Sequence edits in a minibinder against a DtxR-type protein

The target was an HTH dtxR-type domain-containing protein from Bacillota.

Target sequence: MELRASGEDYLEAVLVLDQSMEQVRAIDVAQYLGFAKTSVSHGLRLLREGGFLDRDAAGYLHLTEIGRETAEKIYARHCFFAQWLTGAGIDPETAERDACRMEHAISEESFRILMKALEKR

Starting binder sequence: SERRARLRRAYIAVDAAFSEESAAGRRKVRRAMMEGKSPEEVRALIQELKGTVQEHRAELDRMQAEIDQ

A model of the two together, with the target as the first chain:
């Protein structure tokens, strides 16, 4: 399933929160992203229906195997662009802002090909 | 009314500024993770961000209440 940019943001948010919190709820995602709880709940439901997230009986969110792989790929795109831009001499704040935009603008397929091409150099 | 329209425009502008501030906070969290900061350091940044977002919501709610008058 192809994720829209908003779905990628939600999934990445769960990945980020999961690394520093034992229990992640929809309200935590909403507070992290600064979005209305109802909008976030809808987006998280779509991700659950798509097989990217599970929600346990207590209401805690868990990445599925596919969800974690997808979120990690999105995060890897961010890190690559941020580091590449910083290495080119761009200030860290601008590099982070641009990397956030670039990570959603490129498909995973194109990113893999681009990354191999840049690493050969 | 013109008053309600003016207040709504102010609400939209403040909401946009808050959105940029929270985005900057999220960039700070991701940067700390990329730099290998400890989980406790990252959690502290997330808690700071959550506090900021709660203050943003409270202010927008106050502005909405004024619009509704």
């Amino acid at each position: 399933m192809e994720l829209r940019a908003s779905g990628e943001d939600y999934l990445e948010a769960v990945l980020v929160l999961d690394q520093s919190m034992e229990q992640v709820r929809a309200i935590d995602v909403a507070q992290y992203l600064g979005f209305a709880k109802t909008s976030v709940s809808h987006g998280l439901r779509l991700l659950r229906e798509g097989g990217f997230l599970d929600r346990d009986a207590a209401g805690y969110l868990h990445l599925t195997e596919i969800g974690r792989e997808t979120a990690e790929k999105i995060y890897a795109r961010h890190c690559f662009f941020a580091q590449w831009l910083t290495g080119a001499g761009i200030d860290p704040e601008t590099a982070e802002r641009d990397a956030c935009r670039m990570e959603h603008a490129i498909s995973e397929e194109s990113f893999r090909i681009l990354m191999k091409a840049l690493e050969k150099r | 009314s013109e008053r309600r329209a003016r207040l709504r425009r102010a609400y939209i502008a403040v909401d946009a500024a808050f959105s940029e501030e929270s985005a900057a906070g999220r960039r700070k969290v991701r940067r700390a993770m990329m730099e290998g900061k400890s989980p406790e350091e990252v959690r502290a940044l997330i808690q700071e961000l959550k506090g900021t977002v709660q203050e943003h919501r409270a202010e927008l709610d106050r502005m909405q209440a004024e619009i509704d008058q």

All structures and binding outcomes here were computed, and none was measured.

The first variant put tryptophan in place of Arg57, in helix 2 of the starting binder, which had no reliable bound pose. Under this edit, the predicted interaction was strongly favoured, and the variant became the parent. Trp57 lay against target Ile27, Ala30, Gln31 and Lys37, suggesting that its broad ring anchored the helix there.

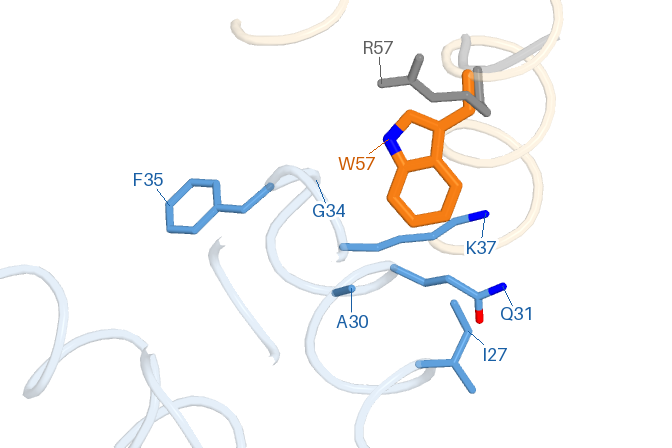
Tryptophan in place of binder Arg57, with the old side chain gray, the new one orange, and target residues including Ile27, Ala30, Gln31 and Lys37 blue. The close-ups each come from a single predicted structure, whose polar contacts are dashed; the discussion ignores those that don't recur across predictions.

Next came glutamine in place of that same Trp57. The binder's predicted hold loosened greatly. No dependable pose remained, probably because a smaller, polar side chain could not cover the tryptophan's patch.

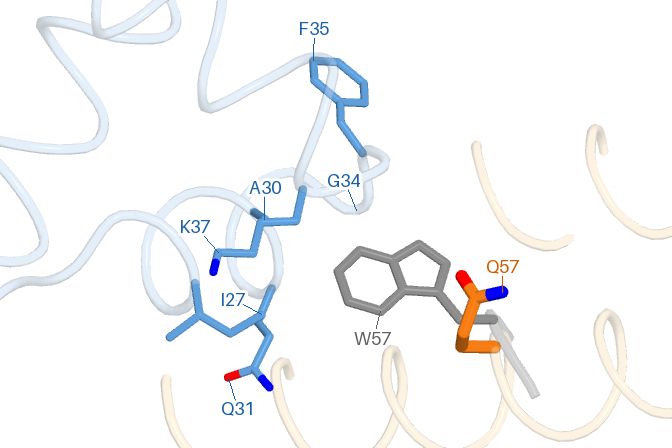
Glutamine in place of binder Trp57, with target Ile27, Ala30, Gln31 and Lys37.

A helix 1 variant combined lysine in place of Arg26 with leucine in place of Arg30. Arg26 had hydrogen-bonded to the backbone of target Tyr32 and Leu33, while Arg30 had hydrogen-bonded to target His78 and formed a salt bridge with Glu96. One would expect this variant to bind far more weakly than the parent. It could not be placed with confidence. Lost polar contacts were a plausible cause, but neither edit could be blamed alone.

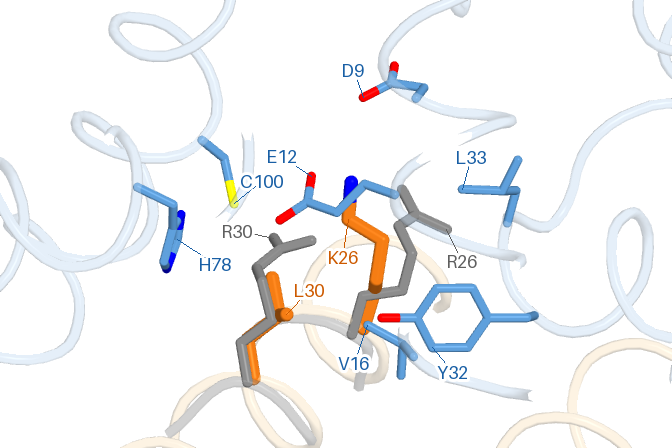
Lysine and leucine in place of binder Arg26 and Arg30, with target Tyr32, Leu33 and His78.

Leucine then went in place of Phe18, a helix 1 residue without consistent target contact. Predicted binding went up, and this became the parent. Leu18 only grazed target Gly34, while binder Glu20 lost its salt bridge to target Arg97, so the contacts did not explain the gain.

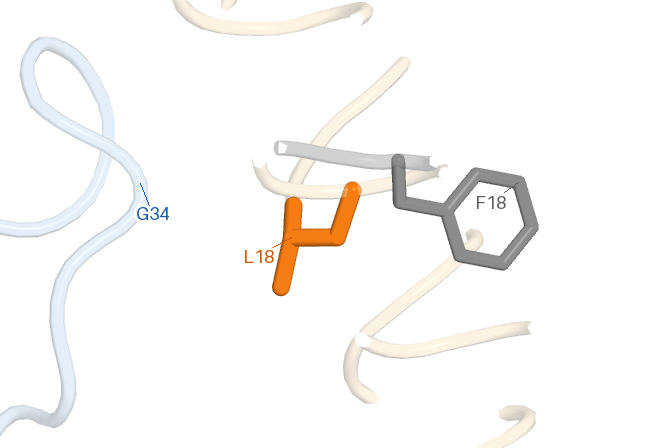
Leucine in place of binder Phe18, with target Gly34.

Another variant had proline in place of Arg26, the partner of the target backbone at Tyr32 and Leu33. With the binder carrying proline, the complex was predicted to be far less stable. Pro26 still touched both residues but made no hydrogen bonds to them, and it may also have strained helix 1.

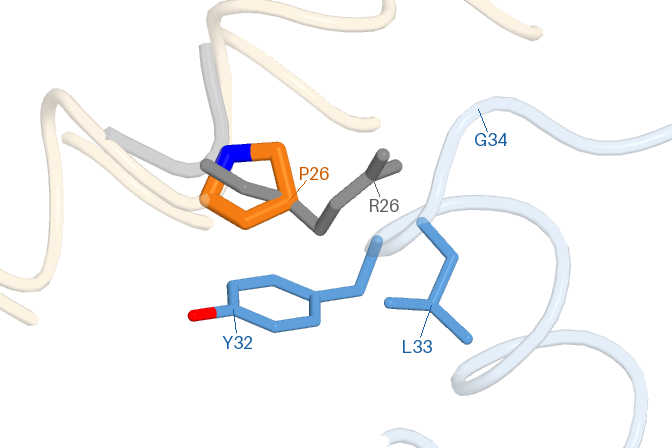
Proline in place of binder Arg26, with target Tyr32, Leu33 and Gly34.

Tryptophan was tried in place of Met34, which reached from helix 1 to target His78, Cys79 and Ala82. The modelled interaction was disfavoured. Trp34 met Cys79 and Gln83 but left His78 and Ala82, as though the rigid ring could not settle where flexible methionine had.

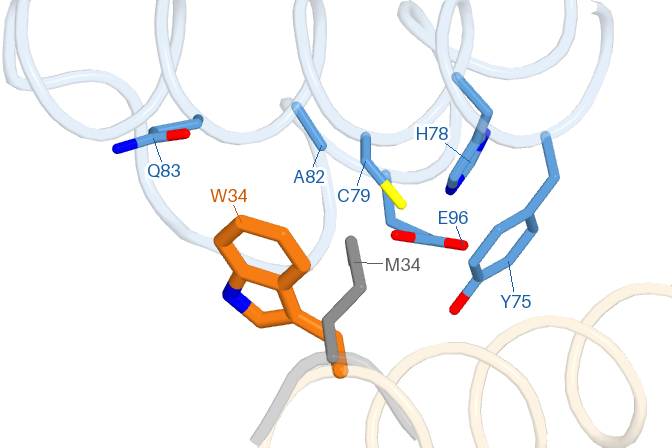
Tryptophan in place of binder Met34, with target His78, Cys79, Ala82 and Gln83.

Methionine in place of Arg30 changed the binder residue that rested on target His78 and paired with Glu96. The computed hold loosened sharply. Met30 kept His78 and added target Tyr75, but nonpolar contact apparently could not replace the salt bridge.

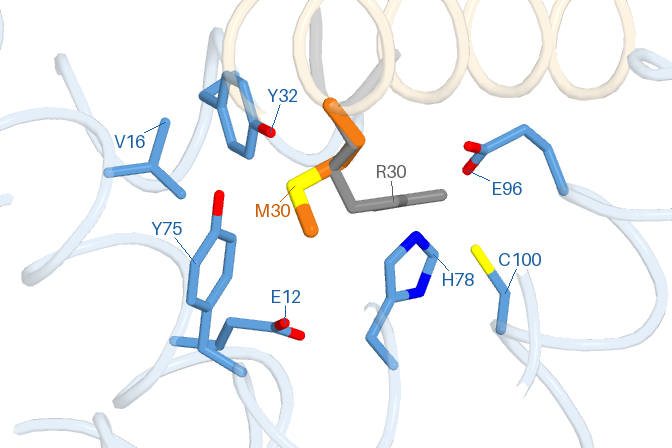
Methionine in place of binder Arg30, with target Tyr75, His78 and Glu96.

In helix 2, glutamate went in place of Leu49, which leaned on target Tyr32. One would expect much weaker binding than the parent's. Glu49 had no lasting target contact, and binder Arg30 lost its salt bridge. A charge probably suited the tyrosine ring poorly and disturbed the wider fit.

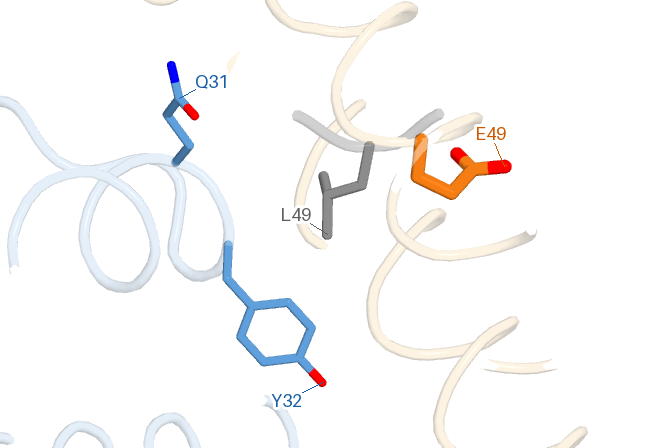
Glutamate in place of binder Leu49, with target Gln31 and Tyr32.

Valine in place of Leu49 altered the same contact with target Tyr32. Predicted binding went down against the parent, though less than with glutamate. Val49 still touched Tyr32, but the salt bridge from binder Arg30 again disappeared. Valine's shorter reach or poorer helix preference may have shifted the binder.

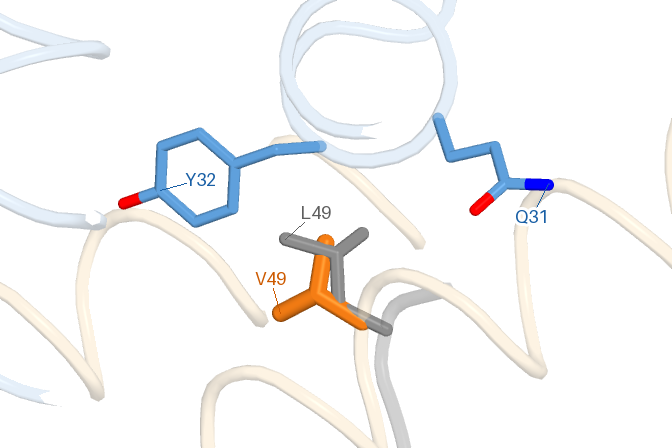
Valine in place of binder Leu49, with target Gln31 and Tyr32.

Lysine was put in place of Arg27, a helix 1 residue that formed a salt bridge with target Glu93 and lay along Glu96 and the like-charged Arg97. Given this edit, the modelled complex was less stable. Lys27 kept the salt bridge and Glu96 but lost Arg97, suggesting that arginine's shape mattered as well as its charge.

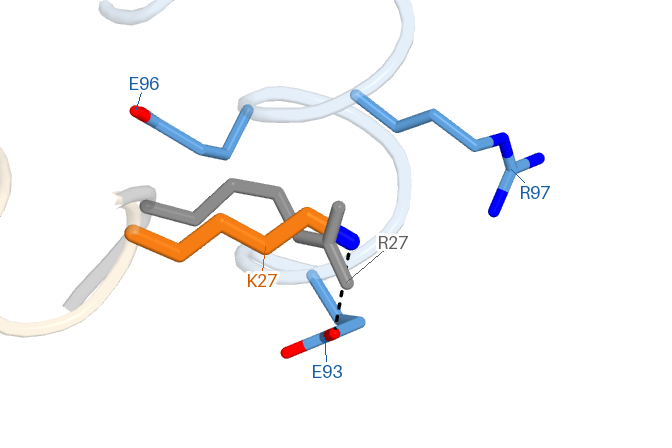
Lysine in place of binder Arg27, with target Glu93, Glu96 and Arg97.

Phenylalanine in place of Trp57 exchanged the binder's ring on target Ile27, Ala30, Gln31 and Lys37. Under this variant, the predicted interaction was disfavoured. Phe57 moved to target Gly34, Phe35 and Ala36. The smaller ring seemed able to support a pose, unlike glutamine, without filling the original patch.

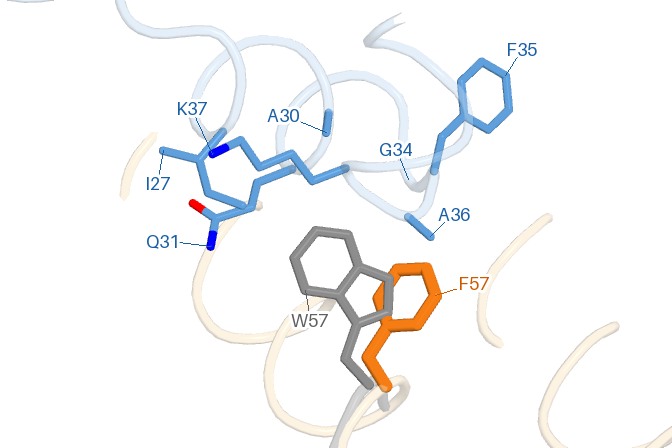
Phenylalanine in place of binder Trp57, with target Ile27, Gln31, Gly34, Phe35 and Ala36.

The next variant paired phenylalanine in place of Arg26 with lysine in place of Arg43, in helix 2. Both arginines had hydrogen-bonded to the target backbone, the first at Tyr32 and Leu33 and the second at Ser20. The predicted hold became far looser. No trustworthy pose emerged. Phenylalanine's inability to donate side-chain hydrogen bonds may have mattered, but the edits were not separated.

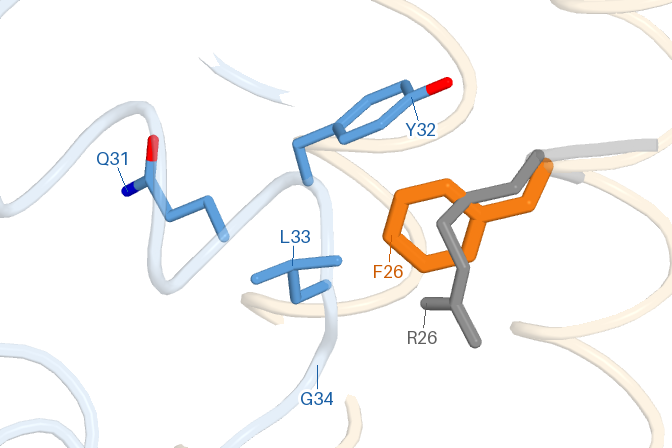
Phenylalanine in place of binder Arg26, laid onto the parent's pose, with target Gln31, Tyr32, Leu33 and Gly34.

Alanine went in place of Ile46, which sat in helix 2 against target Leu17. This variant would be expected to bind much more weakly than the parent. Its position on the target was uncertain, perhaps because alanine left a gap in the hydrophobic contact.

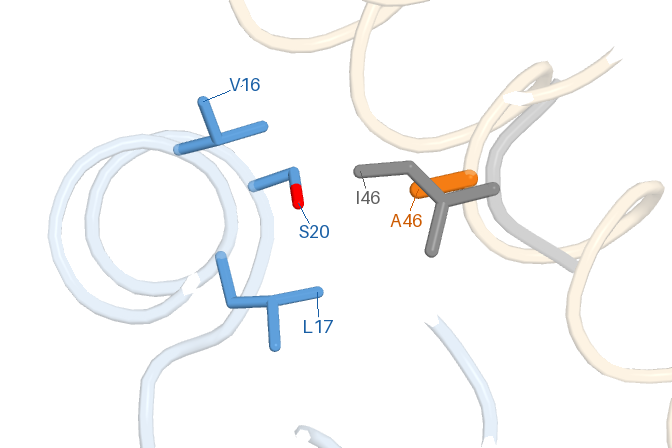
Alanine in place of binder Ile46, with target Val16, Leu17 and Ser20.

Methionine was tried in place of Lys50, a helix 2 residue that touched target Gln31 and formed a salt bridge with Asp28. Predicted binding was about flat, and the parent was kept. Met50 touched both residues, and its backbone hydrogen-bonded to Gln31. A new salt bridge from binder Asp61 to target Lys37 may have helped offset the lost one.

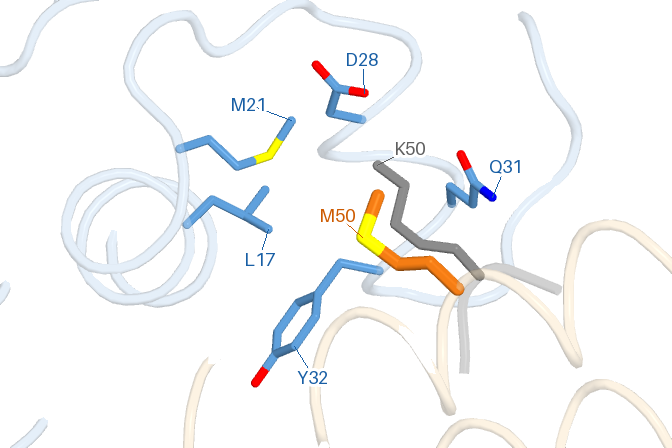
Methionine in place of binder Lys50, with target Asp28 and Gln31.

Serine went in place of Leu18, which just brushed target Gly34. Once the binder acquired serine, the complex was predicted to be much less stable. Ser18 made no consistent target contact, and the contact changes did not account for so large a drop. Leucine may have supported helix 1 better than either serine or phenylalanine.

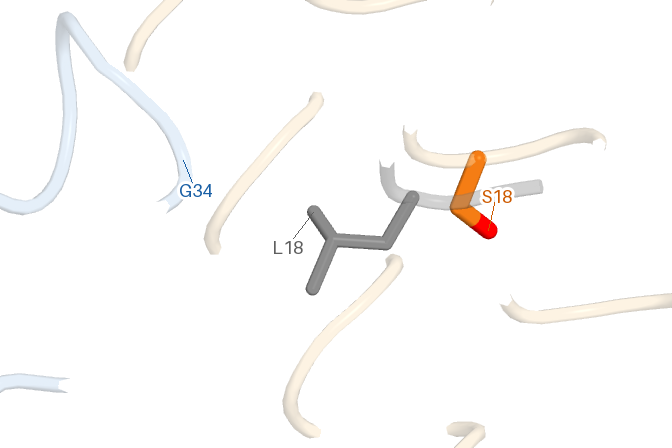
Serine in place of binder Leu18, with target Gly34.

A further variant had asparagine in place of Ile12 in helix 1 and lysine in place of Pro39 in helix 2. Neither old residue had touched the target consistently. The predicted interaction was strongly favoured, and both edits were kept. Asn12 still lacked a regular partner, while Lys39 met target Ser20. That contact or a change in helix geometry may have helped, but neither edit could take sole credit.

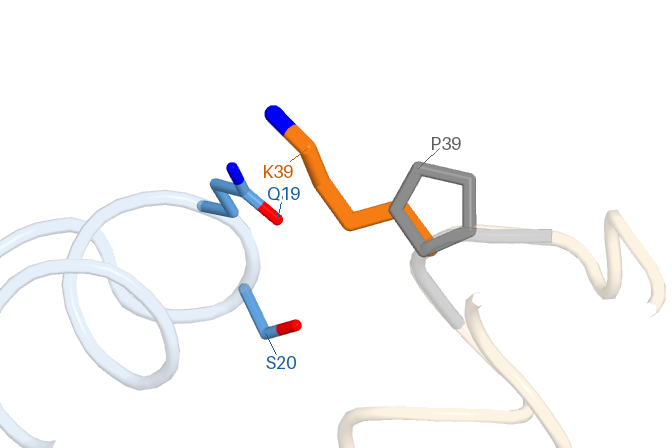
Lysine in place of binder Pro39, with target Gln19 and Ser20.

The best design overall carried Asn12, Leu18, Lys39 and Trp57, and was predicted to bind far better than the start, in a confidently modelled pose.

Final binder sequence: SERRARLRRAYNAVDAALSEESAAGRRKVRRAMMEGKSKEEVRALIQELKGTVQEHWAELDRMQAEIDQ

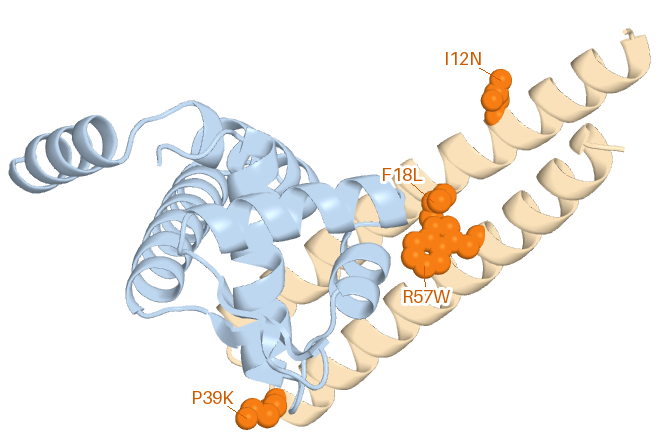
The final complex, with the target pale blue, the binder pale orange and the side chains that differ from the start as orange spheres.

Against this target, the predictions favoured a binder with arginines on helix 1 and well-fitted nonpolar side chains on helix 2. In helix 1, that meant Arg26 for hydrogen bonds to the target backbone at Tyr32 and Leu33, Arg27 and Arg30 for target Glu93 and Glu96, and flexible Met34 for the surface around target Cys79. In helix 2, it meant Ile46 on target Leu17, Leu49 on target Tyr32, and the large ring of Trp57 on target Ile27, Ala30, Gln31 and Lys37. Binder position 50 accepted lysine or methionine, while Leu18 and the pairing of Asn12 with Lys39 were favoured for less certain reasons.

The predictions argued against replacing those binder arginines, even with lysine at 27. They also disfavoured smaller side chains at 46, 49 or 57, a negative charge at 49, a bulky ring at 34 and serine at 18.